The target is a secreted protein, or possibly one domain of it. Its binding site spans helices, strands and loops, with hydrophobic side chains lying beside charged ones.

Target sequence: MRMMLKATLDTEKGNEAIRSGRMTEIMKGALERLKPEAAYFGPEGGCRTCWLILDLQDSSQLPPTAEPFFTELNAKIEFTPVMNAEDLQKGISQLSSG

The binder is an antibody Fv, starting from this sequence: VH: EVQLVQSGAEVKKPGSSVKVSCKASGYDSLTQFIHWVRQAPGQGLEWIGEILFYFGSAKYNQKFKDRATLTVDKSTSTAYMELSSLRSEDTAVYYCARRGEPSNGQYLGVWGQGTLVTVSS VL: DIQMTQSPSSVSASVGDRVTITCKASQSIYDTLAWYQQKPGKSPKLLIYKGNILASGVPSRFSDSGSGTDFTLTISSLQPEDFATYFCQQYDSVLLTFGGGTKVEIK

Predicted starting complex, target first:
Amino acid sequence: MRMMLKATLDTEKGNEAIRSGRMTEIMKGALERLKPEAAYFGPEGGCRTCWLILDLQDSSQLPPTAEPFFTELNAKIEFTPVMNAEDLQKGISQLSSG
Amino acid sequence: EVQLVQSGAEVKKPGSSVKVSCKASGYDSLTQFIHWVRQAPGQGLEWIGEILFYFGSAKYNQKFKDRATLTVDKSTSTAYMELSSLRSEDTAVYYCARRGEPSNGQYLGVWGQGTLVTVSS
Amino acid sequence: DIQMTQSPSSVSASVGDRVTITCKASQSIYDTLAWYQQKPGKSPKLLIYKGNILASGVPSRFSDSGSGTDFTLTISSLQPEDFATYFCQQYDSVLLTFGGGTKVEIK
Repeated sequence: MRMMLKATLDTEKGNEAIRSGRMTEIMKGALERLKPEAAYFGPEGGCRTCWLILDLQDSSQLPPTAEPFFTELNAKIEFTPVMNAEDLQKGISQLSSG
Repeated sequence: EVQLVQSGAEVKKPGSSVKVSCKASGYDSLTQFIHWVRQAPGQGLEWIGEILFYFGSAKYNQKFKDRATLTVDKSTSTAYMELSSLRSEDTAVYYCARRGEPSNGQYLGVWGQGTLVTVSS
Repeated sequence: DIQMTQSPSSVSASVGDRVTITCKASQSIYDTLAWYQQKPGKSPKLLIYKGNILASGVPSRFSDSGSGTDFTLTISSLQPEDFATYFCQQYDSVLLTFGGGTKVEIK
């Protein structure tokens, strides 16, 4: 299932990570571990925010996916099911089967 | 259409090294991985490792980890696979490959043309 | 380490035949399976990914069924250009692994 992970970084931990140069290593580790389809970064609500598009097959993948963000960045994590254009087209075509 | 162009065939002696190049044109992303896969004559496909192109960080199949080195040169958009201490059983076609469309699955939609490496005395 | 067991290792068939190839994973890989076709002297070509999605330009006579551990590639009516070797591959794990291959030969 295509999922969007949104990580909202704790400001103090983010400042520490930037200052120490550790932010690059944390981001590299996440990309290597998660192999996301896409990654986006920007401010939201005044906080450093990251959006990763992932394919998660089972709920048991949630702890290993999220835990490093919790422990390394004190991040707030949200998971949202999302669709690309093909997923959306497939989903809409199934509405006519009713 | 192949989007990955590899270096030409090589003949090597046992004990030497080979470095195969793979030019990855047209697509540059933080999430791009280049995979290396080999195929000995008449044999199946064997995964050597992967490299996260932007950062140059690699992971290897345990079988190759002591002899294989994956690198990238971002300025030329080129990935490299070096295999050292060559033996006759390393004779194979070496492929680079990547996922096709932007997606998170590591199914290999784009393959290089292959580089034959022959190891003989 | 996810082992992929592919069978049969070869099949002799005639043009027009229905051909089935099976691939079994040593643990559940959900739908994270790909199929490749390889002709002599050529690179592998992606046929199917995510267990049932045809890659661009692949004829509809190719299909896959299954999920979890057991997958079946079907060629509904074999054509002359389909004589090739076929490989399955899992991508559930960081360590990618392939099946041993199935050679489809002219009978």

Numbering runs sequentially along each chain and follows no antibody scheme. Binder residues are marked heavy-chain or light-chain. Every structure here is predicted, and every judgement of binding is computed from those structures rather than measured. Each mutant is compared with its parent, the best design up to that point.

## Heavy-chain S57W

What happens when heavy-chain S57W puts a tryptophan in CDR-H2? The mutant ranks far worse, and the parent stays. The serine rests against target K28 and hydrogen-bonds to target E32, both in a helix. With tryptophan, the antibody cannot be placed reliably on the target. A large ring probably cannot fit where the small hydroxyl reaches the glutamate.

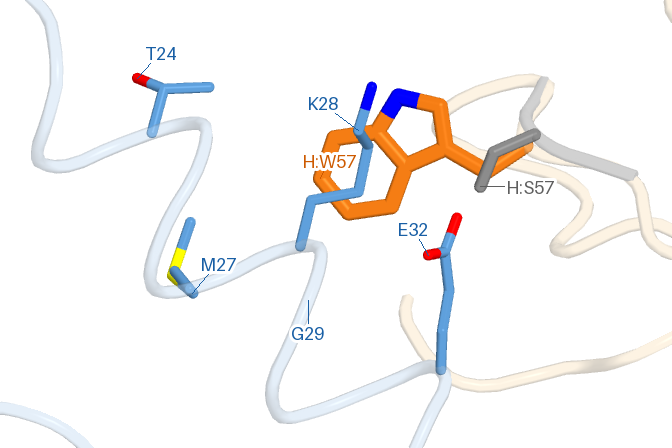
Heavy-chain S57W is overlaid on the parent's pose, with the old side chain gray, the new one orange, and target T24, M27, K28, G29 and E32 blue. The close-ups each come from a single predicted structure, whose polar contacts are dashed; only those that persist from model to model count as bonds in the text.

## Heavy-chain P102G

How does CDR-H3 respond to heavy-chain P102G? Predicted binding is stronger, and this mutant becomes the parent. The proline only grazes target E37, and the glycine is just as peripheral to target R2 and E37. Nearby, heavy-chain N104 gains contact with target R2 and leaves P36 and L54. Removing proline's backbone constraint may let the loop settle more comfortably.

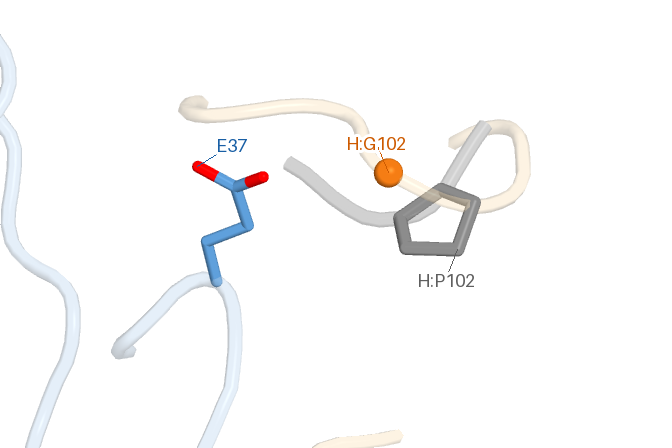
Heavy-chain P102G is shown beside target E37.

## Heavy-chain S57R

Would a positive charge, through heavy-chain S57R, suit the helix? Predicted binding is much weaker, so the edit is dropped. No dependable pose remains to show what replaces serine's contacts with target K28 and E32. Arginine might in principle pair with the glutamate, but it would also sit near the lysine. Since tryptophan fares similarly, limited room is the simplest inference.

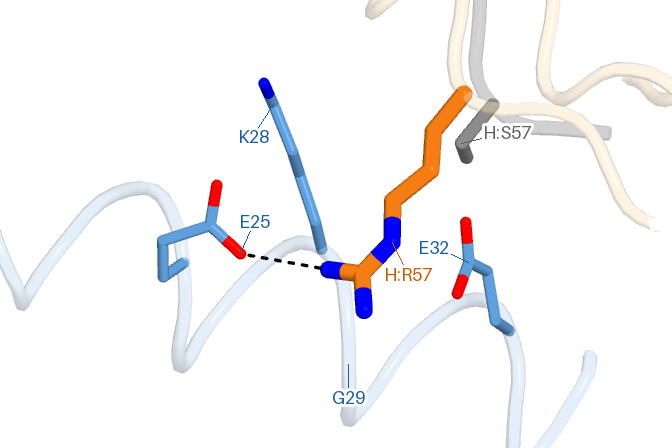
Heavy-chain S57R appears with target E25, K28, G29 and E32.

## Heavy-chain S103R + N104L

What follows from changing neighbours in CDR-H3, with heavy-chain S103R + N104L? The modelled interface deteriorates, and the parent is kept. The serine brushes target E37, and the arginine merely brushes E37 and E86. The leucine retains asparagine's contacts with target R2, E37 and D55 and adds L54. Elsewhere, heavy-chain L52 loses target L31, and heavy-chain F55 loses target M27. A hydrophobic residue among charges may be unfavorable, but this mutant cannot separate the two edits.

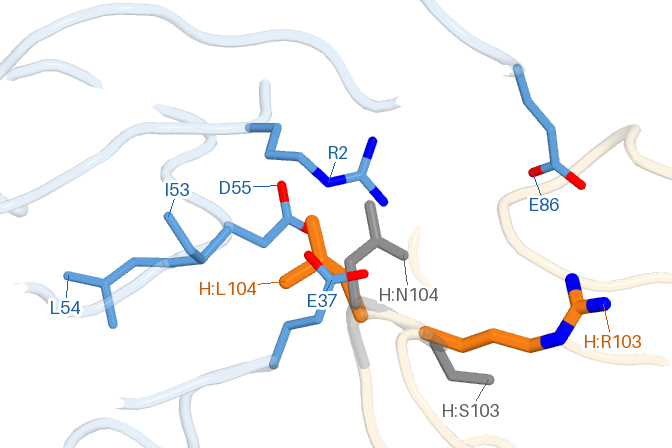
Heavy-chain S103R + N104L is drawn with target R2, E37, I53, L54, D55 and E86.

## Heavy-chain T31A

Can alanine stand in for threonine in CDR-H1, as heavy-chain T31A? This mutant ranks far below its parent and is set aside. The threonine lies against target P36, A38 and A39, where a loop runs into a strand, whereas the alanine version has no trustworthy pose. Alanine lacks threonine's hydroxyl and branching methyl, either of which could matter for a close fit here.

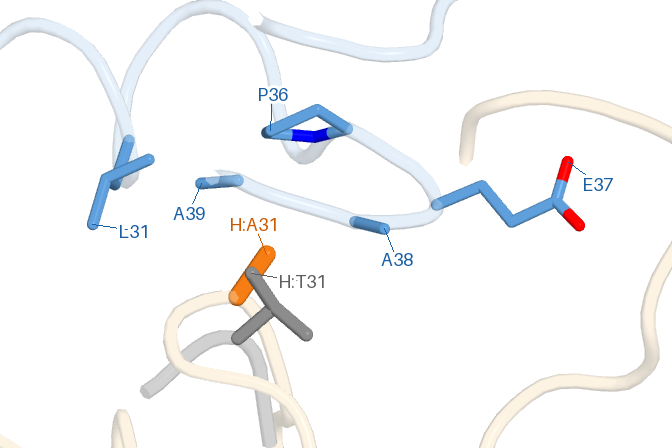
Heavy-chain T31A is shown with target L31, P36, E37, A38 and A39.

## Heavy-chain F33K

What does heavy-chain F33K, trading a ring for a flexible charged chain, do in CDR-H1? It leaves predicted binding far weaker, and phenylalanine stays. In the parent, the ring presses against target E32 and K35. The mutant's placement is too uncertain to read contacts from. Lysine presumably gives up a broad packing surface, and it may also repel target K35.

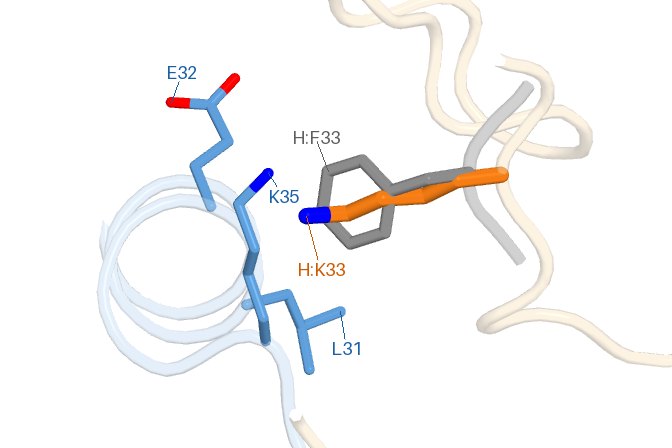
Heavy-chain F33K is laid onto the parent's pose near target L31, E32 and K35.

## Light-chain D31N + D92Y

What comes of replacing aspartates in CDR-L1 and CDR-L3 with light-chain D31N + D92Y? The modelled interface improves, and both edits carry forward. Both positions skim target Q57 before and after, and the tyrosine also just reaches target Q61. Meanwhile, light-chain K50 loses its salt bridge to target D55 and sits near the like charge of target R2, so the contacts do not explain the gain. Shedding negative charge near an acidic stretch of the target might help, but neither edit can be credited alone.

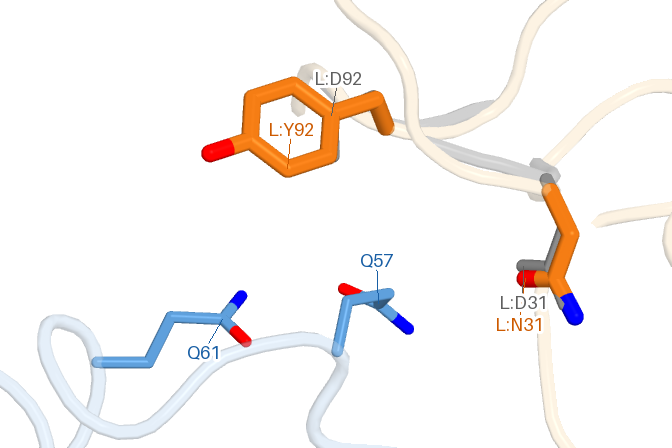
Light-chain D31N + D92Y appears beside target Q57 and Q61.

## Heavy-chain N104P

How does proline fare in CDR-H3 as heavy-chain N104P? The ranking is far worse, and the parent stands. The asparagine contacts target R2, E37 and D55 and hydrogen-bonds to the D55 backbone. Proline keeps the packing and adds target L54, but loses that bond. Heavy-chain R99 also loses its bond to the backbone of target P36, although the heavy-chain G102 backbone gains one to target R2. The likely costs are the missing polar group and a constrained loop.

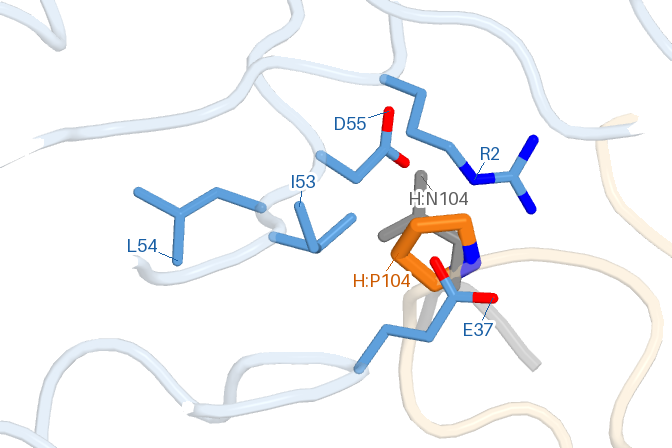
Heavy-chain N104P is drawn among target R2, E37, I53, L54 and D55.

## Heavy-chain F55Y

What does one added hydroxyl do, in heavy-chain F55Y? Predicted binding is weaker, so the edit is not kept. This CDR-H2 phenylalanine lies along target T24, M27, K28 and L31, on one face of a helix. Tyrosine holds K28 and L31 but loses T24 and M27. The largely nonpolar patch seems to accommodate the hydroxyl poorly.

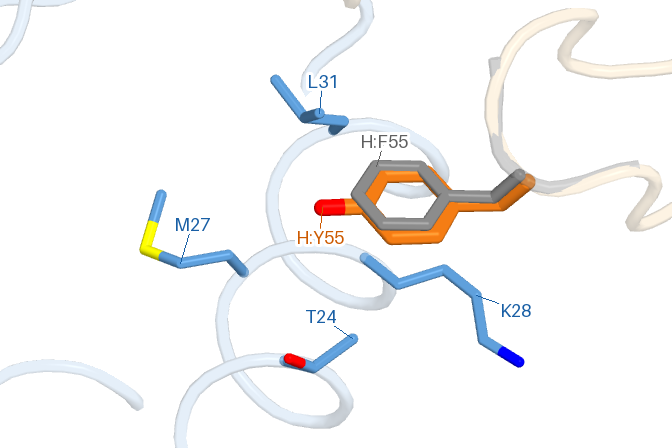
Heavy-chain F55Y is shown against target T24, M27, K28 and L31.

## Heavy-chain N104L

How does heavy-chain N104L behave without an edit next door? It ranks worse, leaving the parent in place. Leucine keeps the contacts with target R2, E37 and D55 and adds L54, while heavy-chain F33 picks up target E32. However, asparagine's hydrogen bond to the backbone of target D55 disappears. The two side chains are similar in size, which suggests that polarity is worth more here than extra packing.

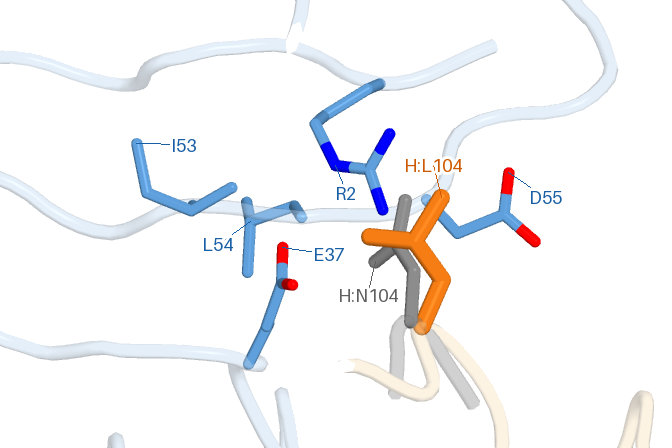
Heavy-chain N104L appears with target R2, E37, I53, L54 and D55.

## Heavy-chain R99P

What is the effect of heavy-chain R99P, at the start of CDR-H3? The modelled interface deteriorates sharply, and arginine is retained. It leans on target E37 and hydrogen-bonds to the backbone of target P36 and E37, whereas proline makes no lasting contact. Heavy-chain N104 also loses target R2. Light-chain K50 regains its salt bridge to target D55, apparently too little to offset the lost bonds and any change in loop shape.

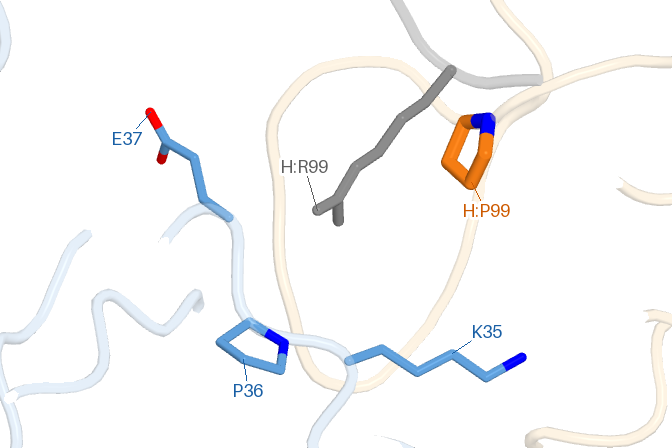
Heavy-chain R99P is drawn near target K35, P36 and E37.

## Heavy-chain D28I

Does it matter if CDR-H1 swaps an acid for a hydrophobic residue, with heavy-chain D28I? Predicted binding is stronger, making this the new parent. Neither side chain touches the target consistently. Elsewhere, heavy-chain L30 gains contact with target L31, and heavy-chain N104 gains a hydrogen bond to target E37. The benefit is probably indirect, through loop positioning or reduced negative charge.

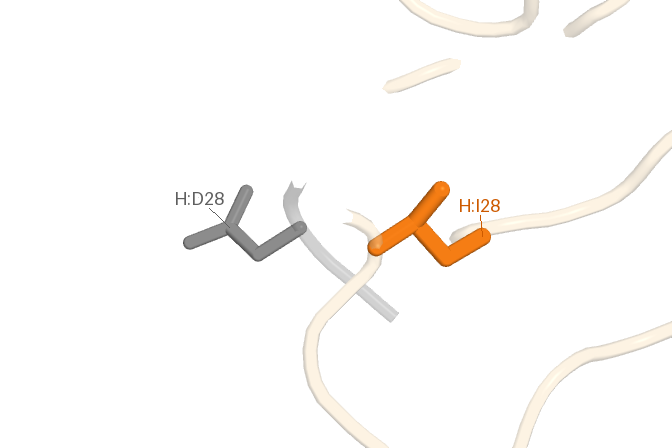
Heavy-chain D28I is shown with no target residue close enough to draw.

## Heavy-chain F55S

How does a small polar residue do in CDR-H2, as heavy-chain F55S? The mutant ranks far worse and is discarded. Phenylalanine covers target T24, M27, K28 and L31, while serine yields no reliable arrangement of the complex. Taken with the tyrosine result, this suggests that the helix favors a side chain that is both large and nonpolar.

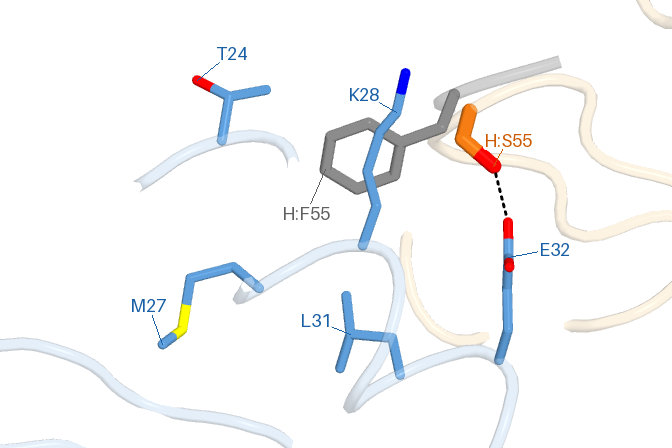
Heavy-chain F55S appears with target T24, M27, K28, L31 and E32.

## Heavy-chain N104L on the updated parent

What does heavy-chain N104L do now that the parent carries heavy-chain I28? Once more the modelled interface deteriorates, so asparagine stays. Leucine again adds target L54 to the contacts with R2, E37 and D55, but the hydrogen bond it forfeits is now to E37. Heavy-chain R99 also lets go of target E37 and bonds to the backbone of target K35 instead. The preference for a polar residue seems to hold even when its partner changes.

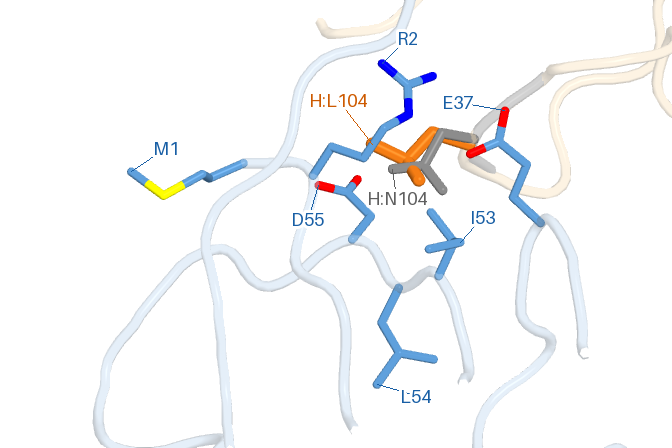
Heavy-chain N104L is shown among target M1, R2, E37, I53, L54 and D55.

## Heavy-chain F33E + light-chain Y30T

What if each chain exchanges an aromatic residue, with heavy-chain F33E + light-chain Y30T? Predicted binding is much weaker, and neither edit is adopted. The glutamate keeps phenylalanine's contact with target K35 and adds a salt bridge to it. In CDR-L1, tyrosine rests on target Q57 and D58, but threonine has no steady contact. Heavy-chain R99 also loses target E37, and heavy-chain N104 loses target R2. The salt bridge apparently cannot repay these losses, though each edit's share is unknown.

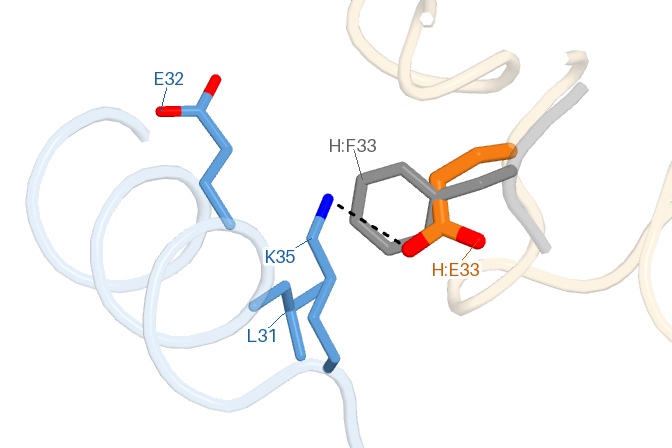
Heavy-chain F33E is drawn with target L31, E32 and K35.

## What the predictions favor

The best design in the series carries heavy-chain D28I + P102G and light-chain D31N + D92Y. It ranks far better than the start, and its interface is predicted with moderate confidence.

Its sequence is: VH: EVQLVQSGAEVKKPGSSVKVSCKASGYISLTQFIHWVRQAPGQGLEWIGEILFYFGSAKYNQKFKDRATLTVDKSTSTAYMELSSLRSEDTAVYYCARRGEGSNGQYLGVWGQGTLVTVSS VL: DIQMTQSPSSVSASVGDRVTITCKASQSIYNTLAWYQQKPGKSPKLLIYKGNILASGVPSRFSDSGSGTDFTLTISSLQPEDFATYFCQQYYSVLLTFGGGTKVEIK

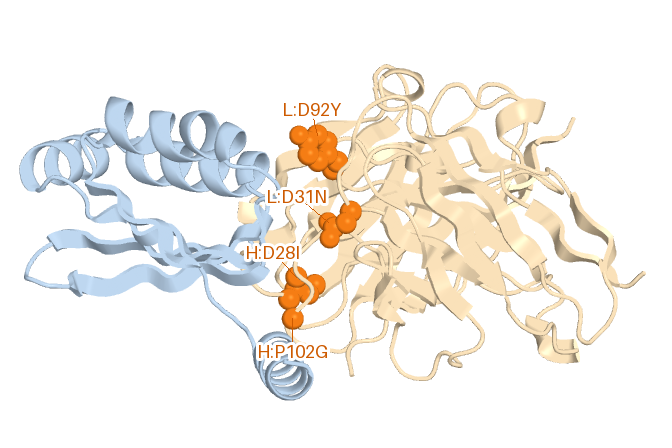
The whole final complex shows the target in pale blue, the binder in pale orange, and side chains that differ from the start as orange spheres.

Along the target's helix, the predictions favor a nonpolar ring at heavy-chain 55, against target M27 and L31, and a small hydrogen-bonding residue at heavy-chain 57, beside target E32. Heavy-chain L30 adds hydrophobic contact with target L31 and F41. Target K35 is surrounded by heavy-chain F33 and Q106, light-chain V94, and a salt bridge from heavy-chain E50. Of that group only F33 is varied, and its ring is preferred to lysine.

Around target E37, the models favor residues that can hydrogen-bond: heavy-chain T31, R99 and N104. Light-chain Y30 covers target Q57 and D58, although its contribution is not isolated.

The predicted gains come from the margins of the interface, with glycine at heavy-chain 102 and fewer aspartates around the rim. The predictions argue against bulk at heavy-chain 57, polar replacements at heavy-chain 55, trimming heavy-chain T31, proline at heavy-chain 99 or 104, and giving up the polar amide of heavy-chain N104 for extra hydrophobic contact.